The target is the UPF0250 protein E4656_11525 from Oceanospirillales.

Target sequence: MNEQPRPEIEFPCADYPIKVVGDAGQNFRSQVVTVLERLAVEFSDSMREAPSRNGRFVSLTIFITAEHEEQLKDINGQLRRLDCVRMVL

Starting nanobody, numbered sequentially along the chain: QVQLQESGGGLVQAGGSLRLSCAASAAISDFYILGWYRQAPGKERAAAAAALSSGNTSAADSVKGRFTISRDNAKNTVYLQMNSLKPEDTAVYYCAAFRGYYDENDYWGQGTQVTVSS

Modelled complex:
């Protein structure tokens, strides 16, 4: 059984992708953006939004400059507090 | 109800420094996010720097290395040390506190003007 090596992430890491999956509607995108703004996390205007296969969920891919691993944990934790968010990758 | 009061703004030459203070009427350890947010003329309000309850901080790319947020829990005060100031840092600076679960109870100060002359 071959283990793949974990990618080494050097910080700061530009264009780090964060994927957020949540309920379609109810200002999903604007709520996610509000959390990032409160955390003083800058993100690219080139974020991508895509519906799920059945259209019930939406995913949002956001690109940030990640400064350290604990920042990623903090972002994850705050995003998961939103009622409309189902998963953060 | 939490009240936030900013101080320390003013006029400063480019390259100079200022320290903004934000006094809170409640223990600042009770908030998940404490931060400084600024609104330049003709622009939307944007985050400058934030401190999380974890102790970690973050700052906008435009101010990284120049602005440092810190706290003094004994004084219930949050600070923004602003170094190497540029004219584009001219804005009204607001202190804000967020409890995470109480979005409708977000607390904002009245703002303090920072003007950086060239």
């Amino acid at each position: 059984m071959n283990e793949q090596p974990r990618p080494e992430i050097e910080f700061p890491c530009a264009d780090y992708p964060i994927k957020v999956v949540g309920d379609a509607g109810q200002n999903f995108r604007s709520q996610v953006v509000t959390v990032l703004e409160r955390l003083a996390v800058e993100f690219s205007d080139s974020m991508r939004e895509a519906p799920s296969r059945n259209g019930r969920f939406v995913s949002l891919t956001i690109f940030i400059t990640a400064e350290h691993e604990e920042q990623l944990k903090d972002i994850n934790g705050q995003l998961r507090r939103l009622d409309c968010v189902r998963m953060v990758l | 109800q939490v009240q936030l009061q900013e101080s320390g703004g003013g006029l400063v030459q480019a390259g100079g420094s200022l320290r903004l203070s934000c006094a809170a009427s409640a223990a600042i350890s009770d908030f998940y996010i404490l931060g400084w947010y600024r609104q330049a003329p003709g622009k939307e309000r944007a985050a400058a720097a934030a401190a999380l309850s974890s102790g970690n901080t973050s700052a906008a790319d435009s101010v990284k290395g120049r602005f440092t947020i810190s706290r003094d829990n004994a004084k219930n005060t949050v600070y923004l040390q602003m170094n190497s100031l540029k004219p584009e840092d001219t804005a009204v600076y607001y202190c804000a506190a967020f409890r995470g679960y109480y979005d409708e109870n977000d607390y904002w100060g009245q703002g303090t003007q920072v003007t950086v002359s060239s």

All structures and outcomes here come from computer prediction, and none has been measured.

Trial 1. What happens with Ala50→Leu/Ser54→Ala in the binder's CDR2?

Result: The variant scores below the starting design, which remains the parent sequence. Neither has a dependable placement on the target, so contacts cannot explain the drop.

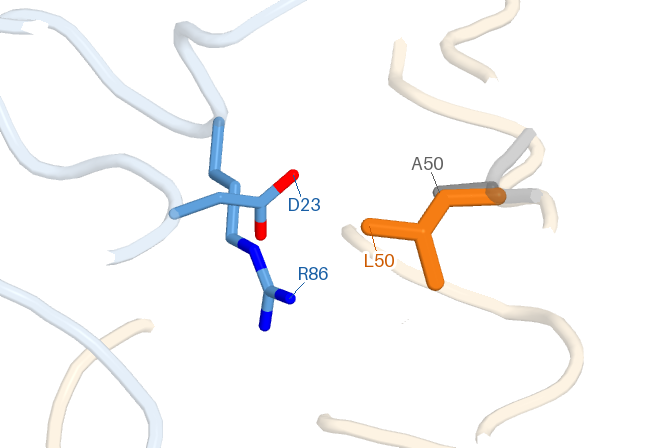
Ala50→Leu with target Asp23 and Arg86, the parent overlaid on the variant's pose; old side chains are gray, new ones orange and target residues blue. The close-ups each come from a single predicted structure, whose polar contacts are dashed; the discussion ignores those that don't recur across predictions.

Trial 2. How does Ser58→Asn/Ala59→Val, also in CDR2, fare?

Result: Computed binding goes up, and both swaps are kept. The binder now has a credible pose, in which Asn58 hydrogen-bonds to the target's Leu39 backbone and Gln71 and rests against Ala40. Val59 only grazes Ala40. The amide's ability to donate and accept hydrogen bonds may help anchor the loop, but neither swap is tested alone.

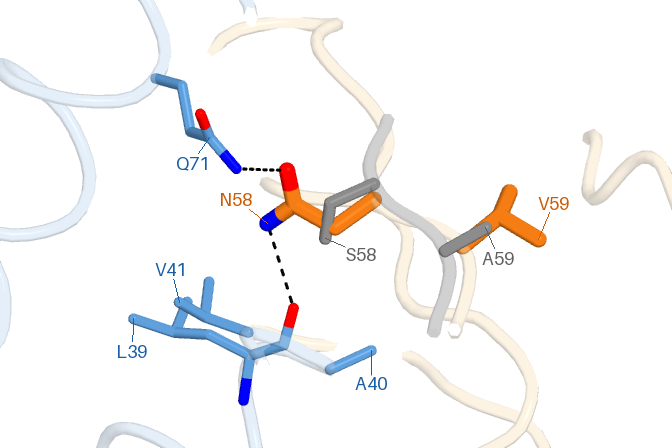
Ser58→Asn/Ala59→Val with target Leu39, Ala40, Val41 and Gln71.

Trial 3. What does Tyr101→Phe do in CDR3?

Result: It is predicted to boost binding and joins the parent sequence. Tyr101 lay against target Arg81, its backbone hydrogen-bonded to Arg38. Phe101 loses that bond but touches both Arg81 and Leu82, while binder Tyr102 gains a hydrogen bond to target Gln31. A ring without a hydroxyl probably suits the greasy surface of leucine and the arginine stem.

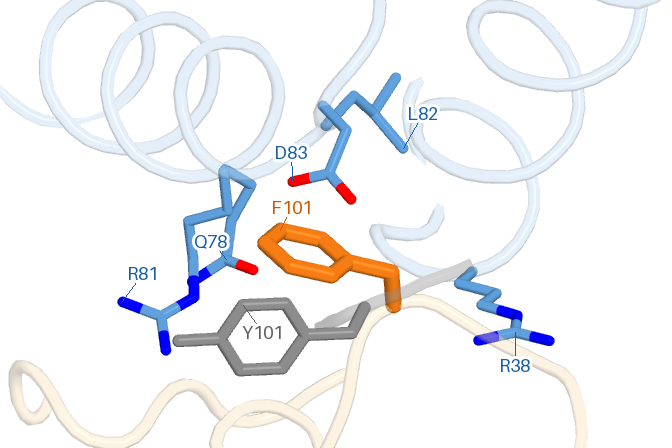
Tyr101→Phe with target Arg38, Gln78, Arg81, Leu82 and Asp83.

Trial 4. Where does Leu52→Ser in CDR2 rank?

Result: It ranks much higher and is carried forward. Leu52 pressed against target Leu39 and Asp74, whereas Ser52 hydrogen-bonds to Asp74. A small hydroxyl is likely a better neighbor for this carboxylate than a bulky hydrocarbon. Nearby, binder Asn56 trades its bond to Asp74 for one to the target's Glu70 backbone, and binder Asn58 reaches target Val41.

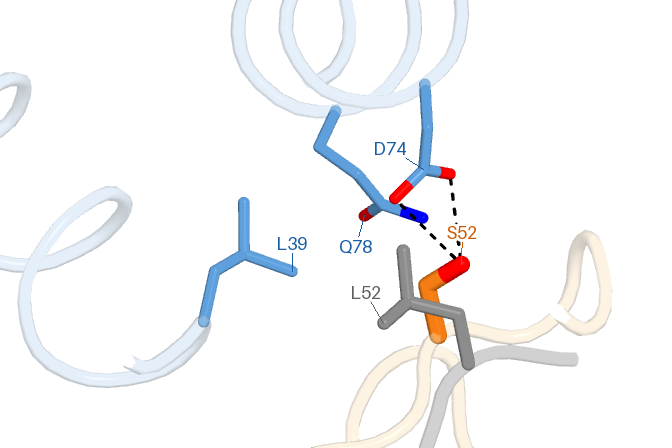
Leu52→Ser with target Leu39, Asp74 and Gln78.

Trial 5. What follows from Tyr32→Asp in CDR1?

Result: Computed binding is essentially unchanged, so Tyr32 stays. Like the tyrosine, Asp32 lies against target Arg81, and it adds a salt bridge there and a backbone hydrogen bond to Gln78. Binder Asn56 loses its bond to target Glu70. The gains may be offset by that loss or by the cost of stripping water from a charge.

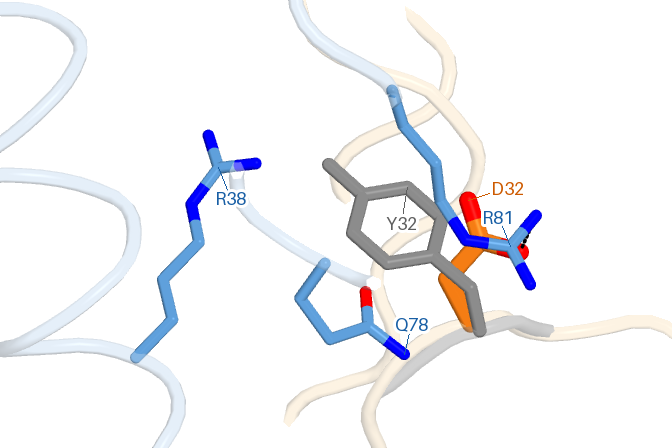
Tyr32→Asp with target Arg38, Gln78 and Arg81.

Trial 6. What about Tyr32→Gly/Ser52→Arg, spanning CDR1 and CDR2?

Result: The pair scores far below the parent sequence and is dropped. No reliable pose remains. Glycine removes the ring that met target Arg81, and arginine may be too long for serine's place beside target Asp74, despite its complementary charge. Either swap could be responsible.

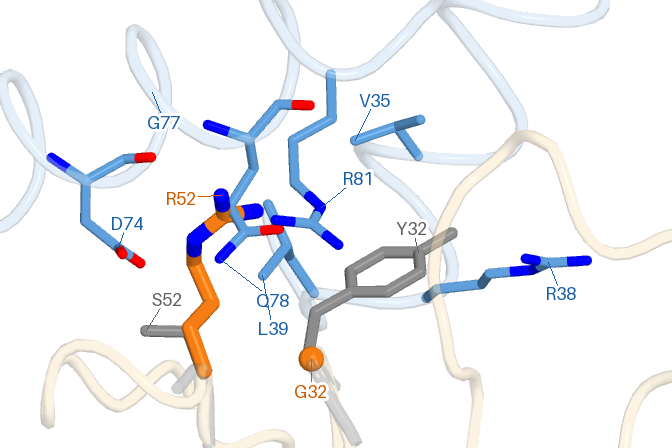
Tyr32→Gly/Ser52→Arg overlaid on the parent's pose, with target Val35, Arg38, Leu39, Asp74, Gly77, Gln78 and Arg81.

Trial 7. How does Asn58→Gln in CDR2 compare?

Result: It is predicted to diminish binding sharply, and Asn58 is retained. The asparagine bonded to the target's Leu39 backbone and Gln71 while nestling against Ala40 and Val41. With glutamine, the binder's placement becomes uncertain. The same amide sits one carbon farther out, which suggests that exact reach matters.

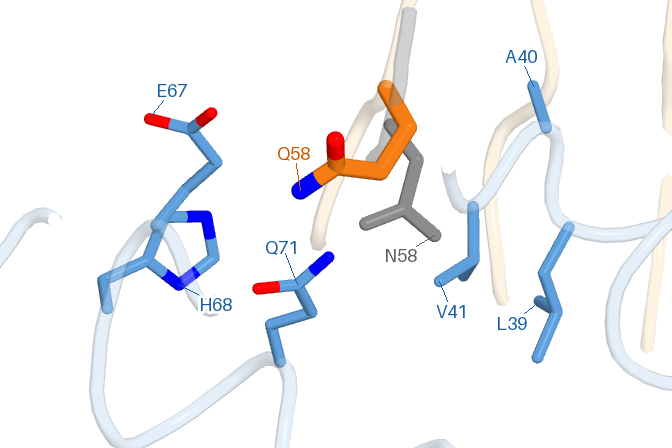
Asn58→Gln with target Leu39, Ala40, Val41, Glu67, His68 and Gln71.

Trial 8. What is the effect of Asn56→Pro in CDR2?

Result: The two designs rank about level, and the parent sequence stands. Proline gives up the hydrogen bond to the target's Glu70 backbone but sits against Glu70, Gln71 and Asp74. Binder Tyr32, Ile33 and Ser52 all gain contact with target Gln78. The lost bond seems replaceable.

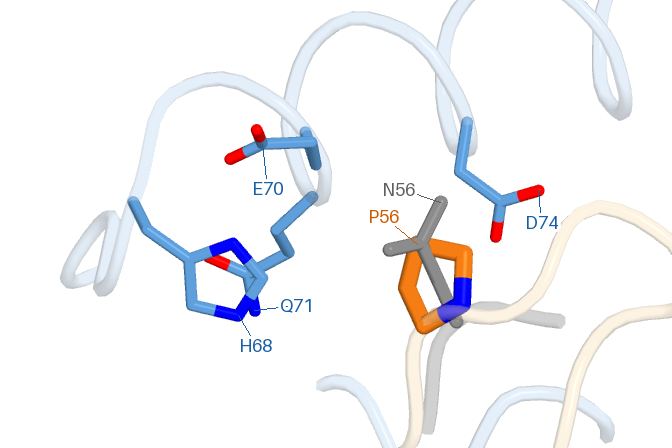
Asn56→Pro with target His68, Glu70, Gln71 and Asp74.

Trial 9. How does the binder respond to Phe98→Tyr in CDR3?

Result: Computed binding goes down steeply, so the swap is discarded. Phe98 leaned on target Arg38, but Tyr98 meets Arg6 and Pro7 in a different pose. The original site may have no room or partner for the added hydroxyl.

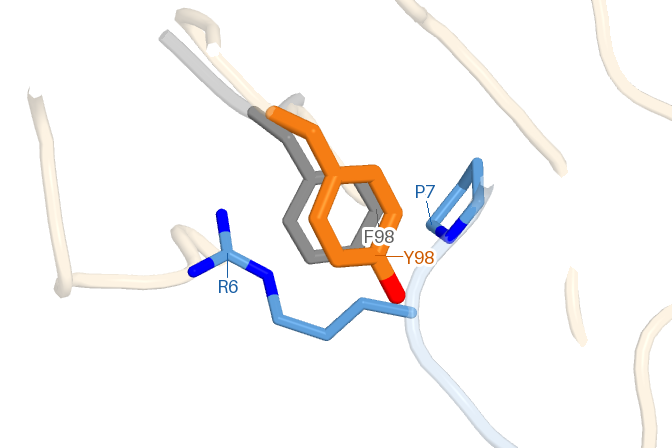
Phe98→Tyr with target Arg6 and Pro7, the parent overlaid on the variant's pose.

Trial 10. What comes of Ala50→Val/Asn56→Arg in CDR2?

Result: This variant ranks much lower and is set aside. Ala50 touched target Leu39, and Asn56 lay along target Glu70 and Asp74, but now no pose can be trusted. Valine may crowd Leu39, or arginine may fit poorly despite the acids nearby; the trial cannot separate them.

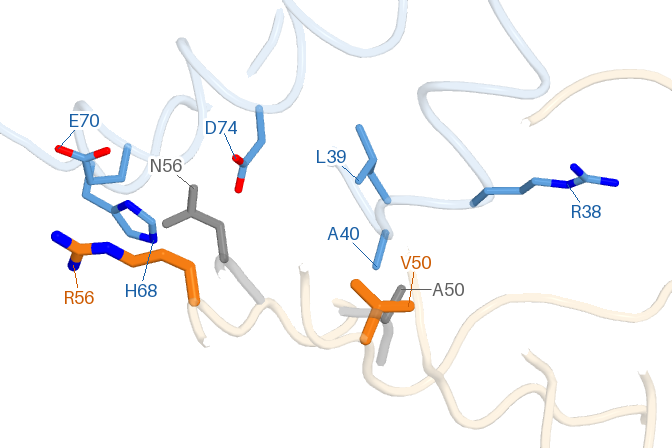
Ala50→Val/Asn56→Arg with target Arg38, Leu39, Ala40, His68, Glu70 and Asp74.

Trial 11. How does Phe98→Met in CDR3 turn out?

Result: It scores below the parent sequence, which keeps Phe98. The binder shifts, and position 98 leaves target Arg38 for Val21, Phe57 and Arg86. Together with the tyrosine result, this suggests that Arg38 prefers a flat, nonpolar ring.

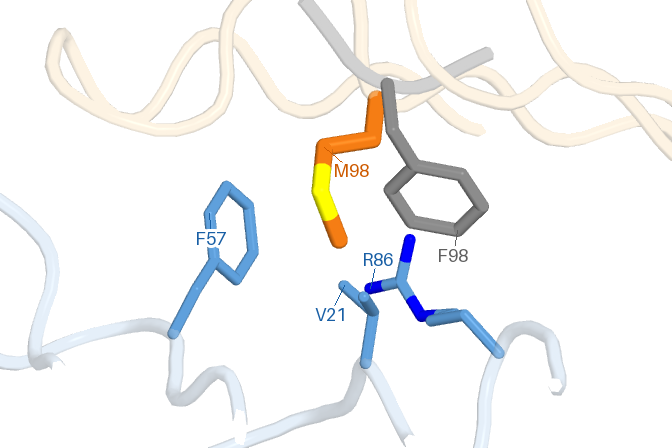
Phe98→Met with target Val21, Phe57 and Arg86, the parent overlaid on the variant's pose.

Trial 12. What does Ser52→Arg/Ser54→Ile do to CDR2?

Result: The swaps are predicted to diminish binding greatly, and neither is kept. Both serines hydrogen-bonded to target Asp74, and the variant has no convincing pose. Replacing two small hydroxyls with bulky groups plausibly disrupts that arrangement, though each swap's share is unknown.

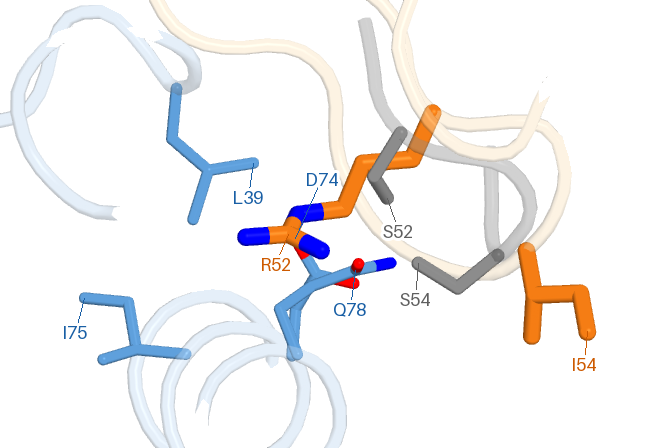
Ser52→Arg/Ser54→Ile overlaid on the parent's pose, with target Leu39, Asp74, Ile75 and Gln78.

Trial 13. Where does Asn58→Tyr/Asp106→Asn, in CDR2 and CDR3, land?

Result: It lands far below the parent sequence and goes no further. Asn58's hydrogen bonds are gone, as is the salt bridge from binder Asp106 to target Arg38. In an altered pose, Tyr58 meets target Pro7 and Asn106 just brushes Arg6. Either lost anchor might explain the move.

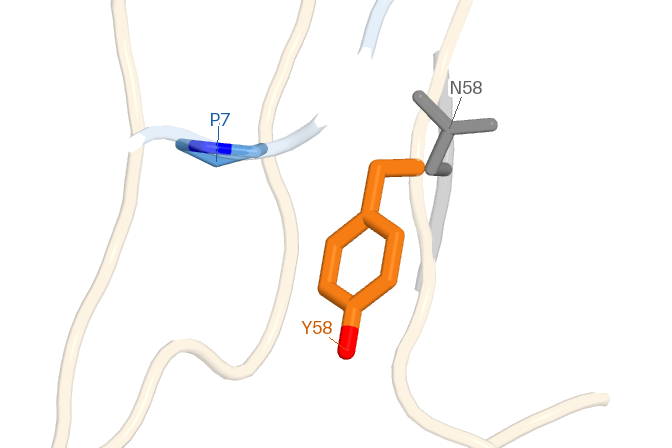
Asn58→Tyr with target Pro7, the parent overlaid on the variant's pose.

Trial 14. And Asn58→Thr/Gly100→Asp, in the same two loops?

Result: Computed binding goes down heavily, leaving the parent sequence in place. Thr58 touches only target Ala40, perhaps being too short to make asparagine's bonds. Gly100 skimmed target Arg38, yet Asp100 finds no lasting partner, and binder Asn56 loses its bond to target Glu70. Both swaps may contribute.

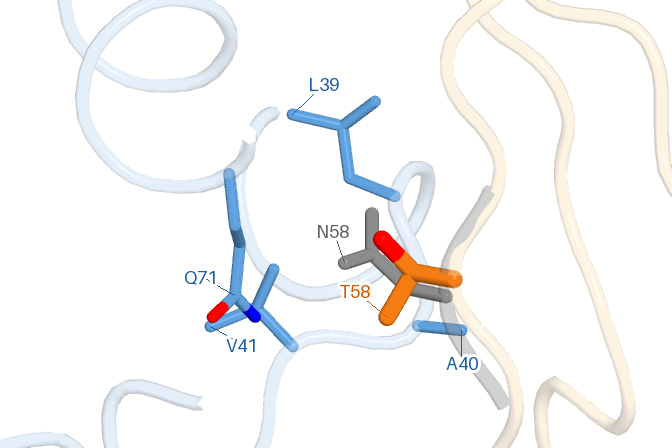
Asn58→Thr with target Leu39, Ala40, Val41 and Gln71.

Trial 15. How does Ala50→Gln in CDR2 perform?

Result: It ranks far lower, so Ala50 remains. Alanine's methyl sat against target Leu39, whereas glutamine only flanks Pro7 loosely in another pose. Every variant enlarging position 50 has scored below its parent, consistent with a tight space, though only this one isolates the swap.

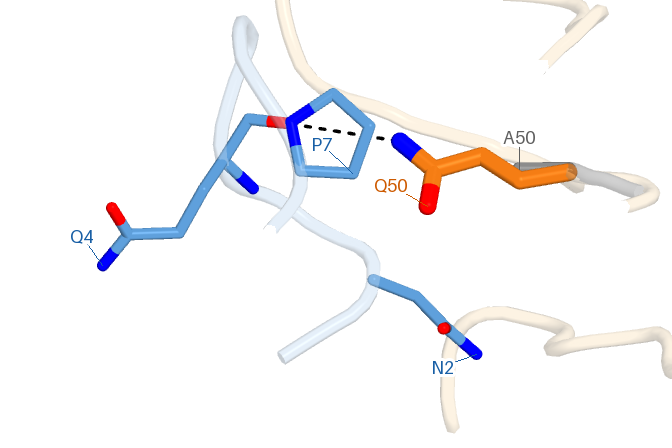
Ala50→Gln with target Asn2, Gln4 and Pro7, the parent overlaid on the variant's pose.

Trial 16. What changes with Ser53→Asp in CDR2?

Result: The variant scores above the parent sequence and replaces it. Ser53 hardly reached target Gln78; Asp53 hydrogen-bonds to it and forms a salt bridge with Arg81. These gains apparently outweigh sitting near the like charge of target Asp74. Binder Tyr102 also gains a bond to target Asp83, while binder Asn56 lets go of target Glu70.

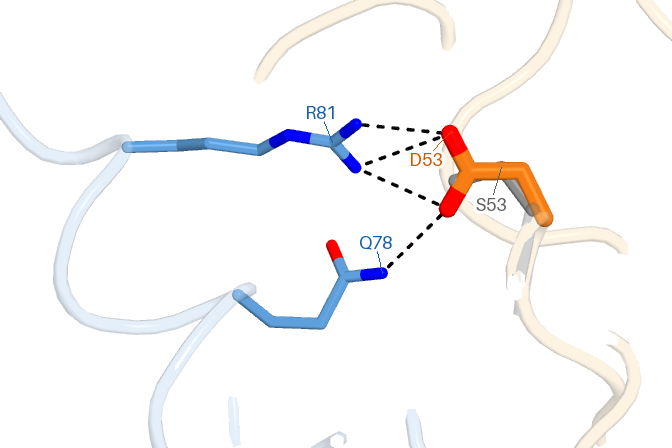
Ser53→Asp with target Gln78 and Arg81.

Trial 17. What does Asp53→Thr do at that position?

Result: Computed binding goes down, and Asp53 is retained. Threonine loses the salt bridge to target Arg81 and makes only faint contact with Gln78, much like serine. New bonds from binder Tyr32 and Asn56, to target Arg81 and Glu70 respectively, do not compensate. This points to the carboxylate as the useful feature.

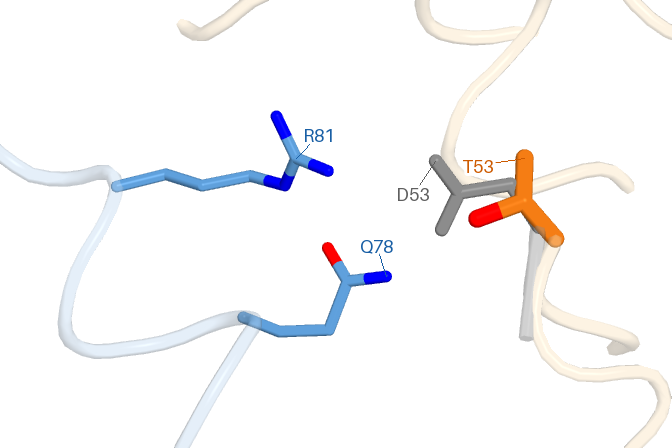
Asp53→Thr with target Gln78 and Arg81.

The best design comes from trial 16 and carries Leu52→Ser/Ser53→Asp/Ser58→Asn/Ala59→Val/Tyr101→Phe. It ranks far above the start, and its interface is predicted with confidence.

Final sequence: QVQLQESGGGLVQAGGSLRLSCAASAAISDFYILGWYRQAPGKERAAAAAASDSGNTNVADSVKGRFTISRDNAKNTVYLQMNSLKPEDTAVYYCAAFRGFYDENDYWGQGTQVTVSS

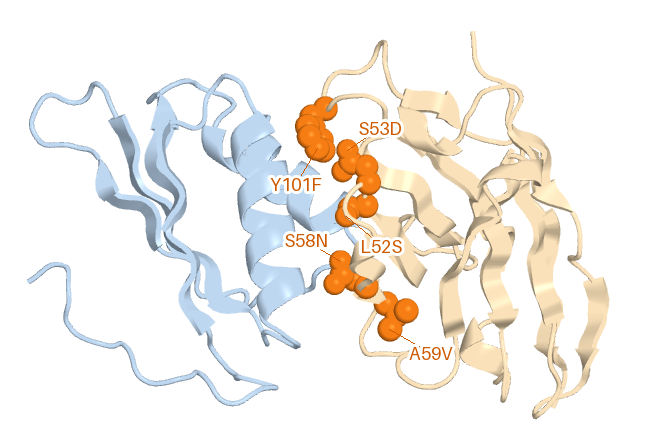
The final complex, with the target pale blue, the binder pale orange and side chains that differ from the start as orange spheres.

The predictions favor a binder that grips two helical stretches of the target and their adjoining loops. Along the stretch holding target Asp74, Gln78 and Arg81, they favor small hydroxyls at binder positions 52 and 54 and an aspartate at 53. Binder Phe101 supplies a nonpolar ring for target Val35, Arg81 and Leu82.

Around target Arg38 and Leu39, the predictions favor a plain ring at binder position 98, a small alanine at 50, and an asparagine at 58 linking the Leu39 backbone to Gln71. Binder Asp106 pairs with target Arg38, and framework Tyr37 and Lys64 engage target Arg38 and Glu67, though none of these three is tested alone.

Binder positions 32 and 56 each accept one quite different residue with little predicted change. The predictions argue against bulk at 50 or 52, replacing Asn58 or Phe98, and assuming that an opposite charge will help wherever it is placed.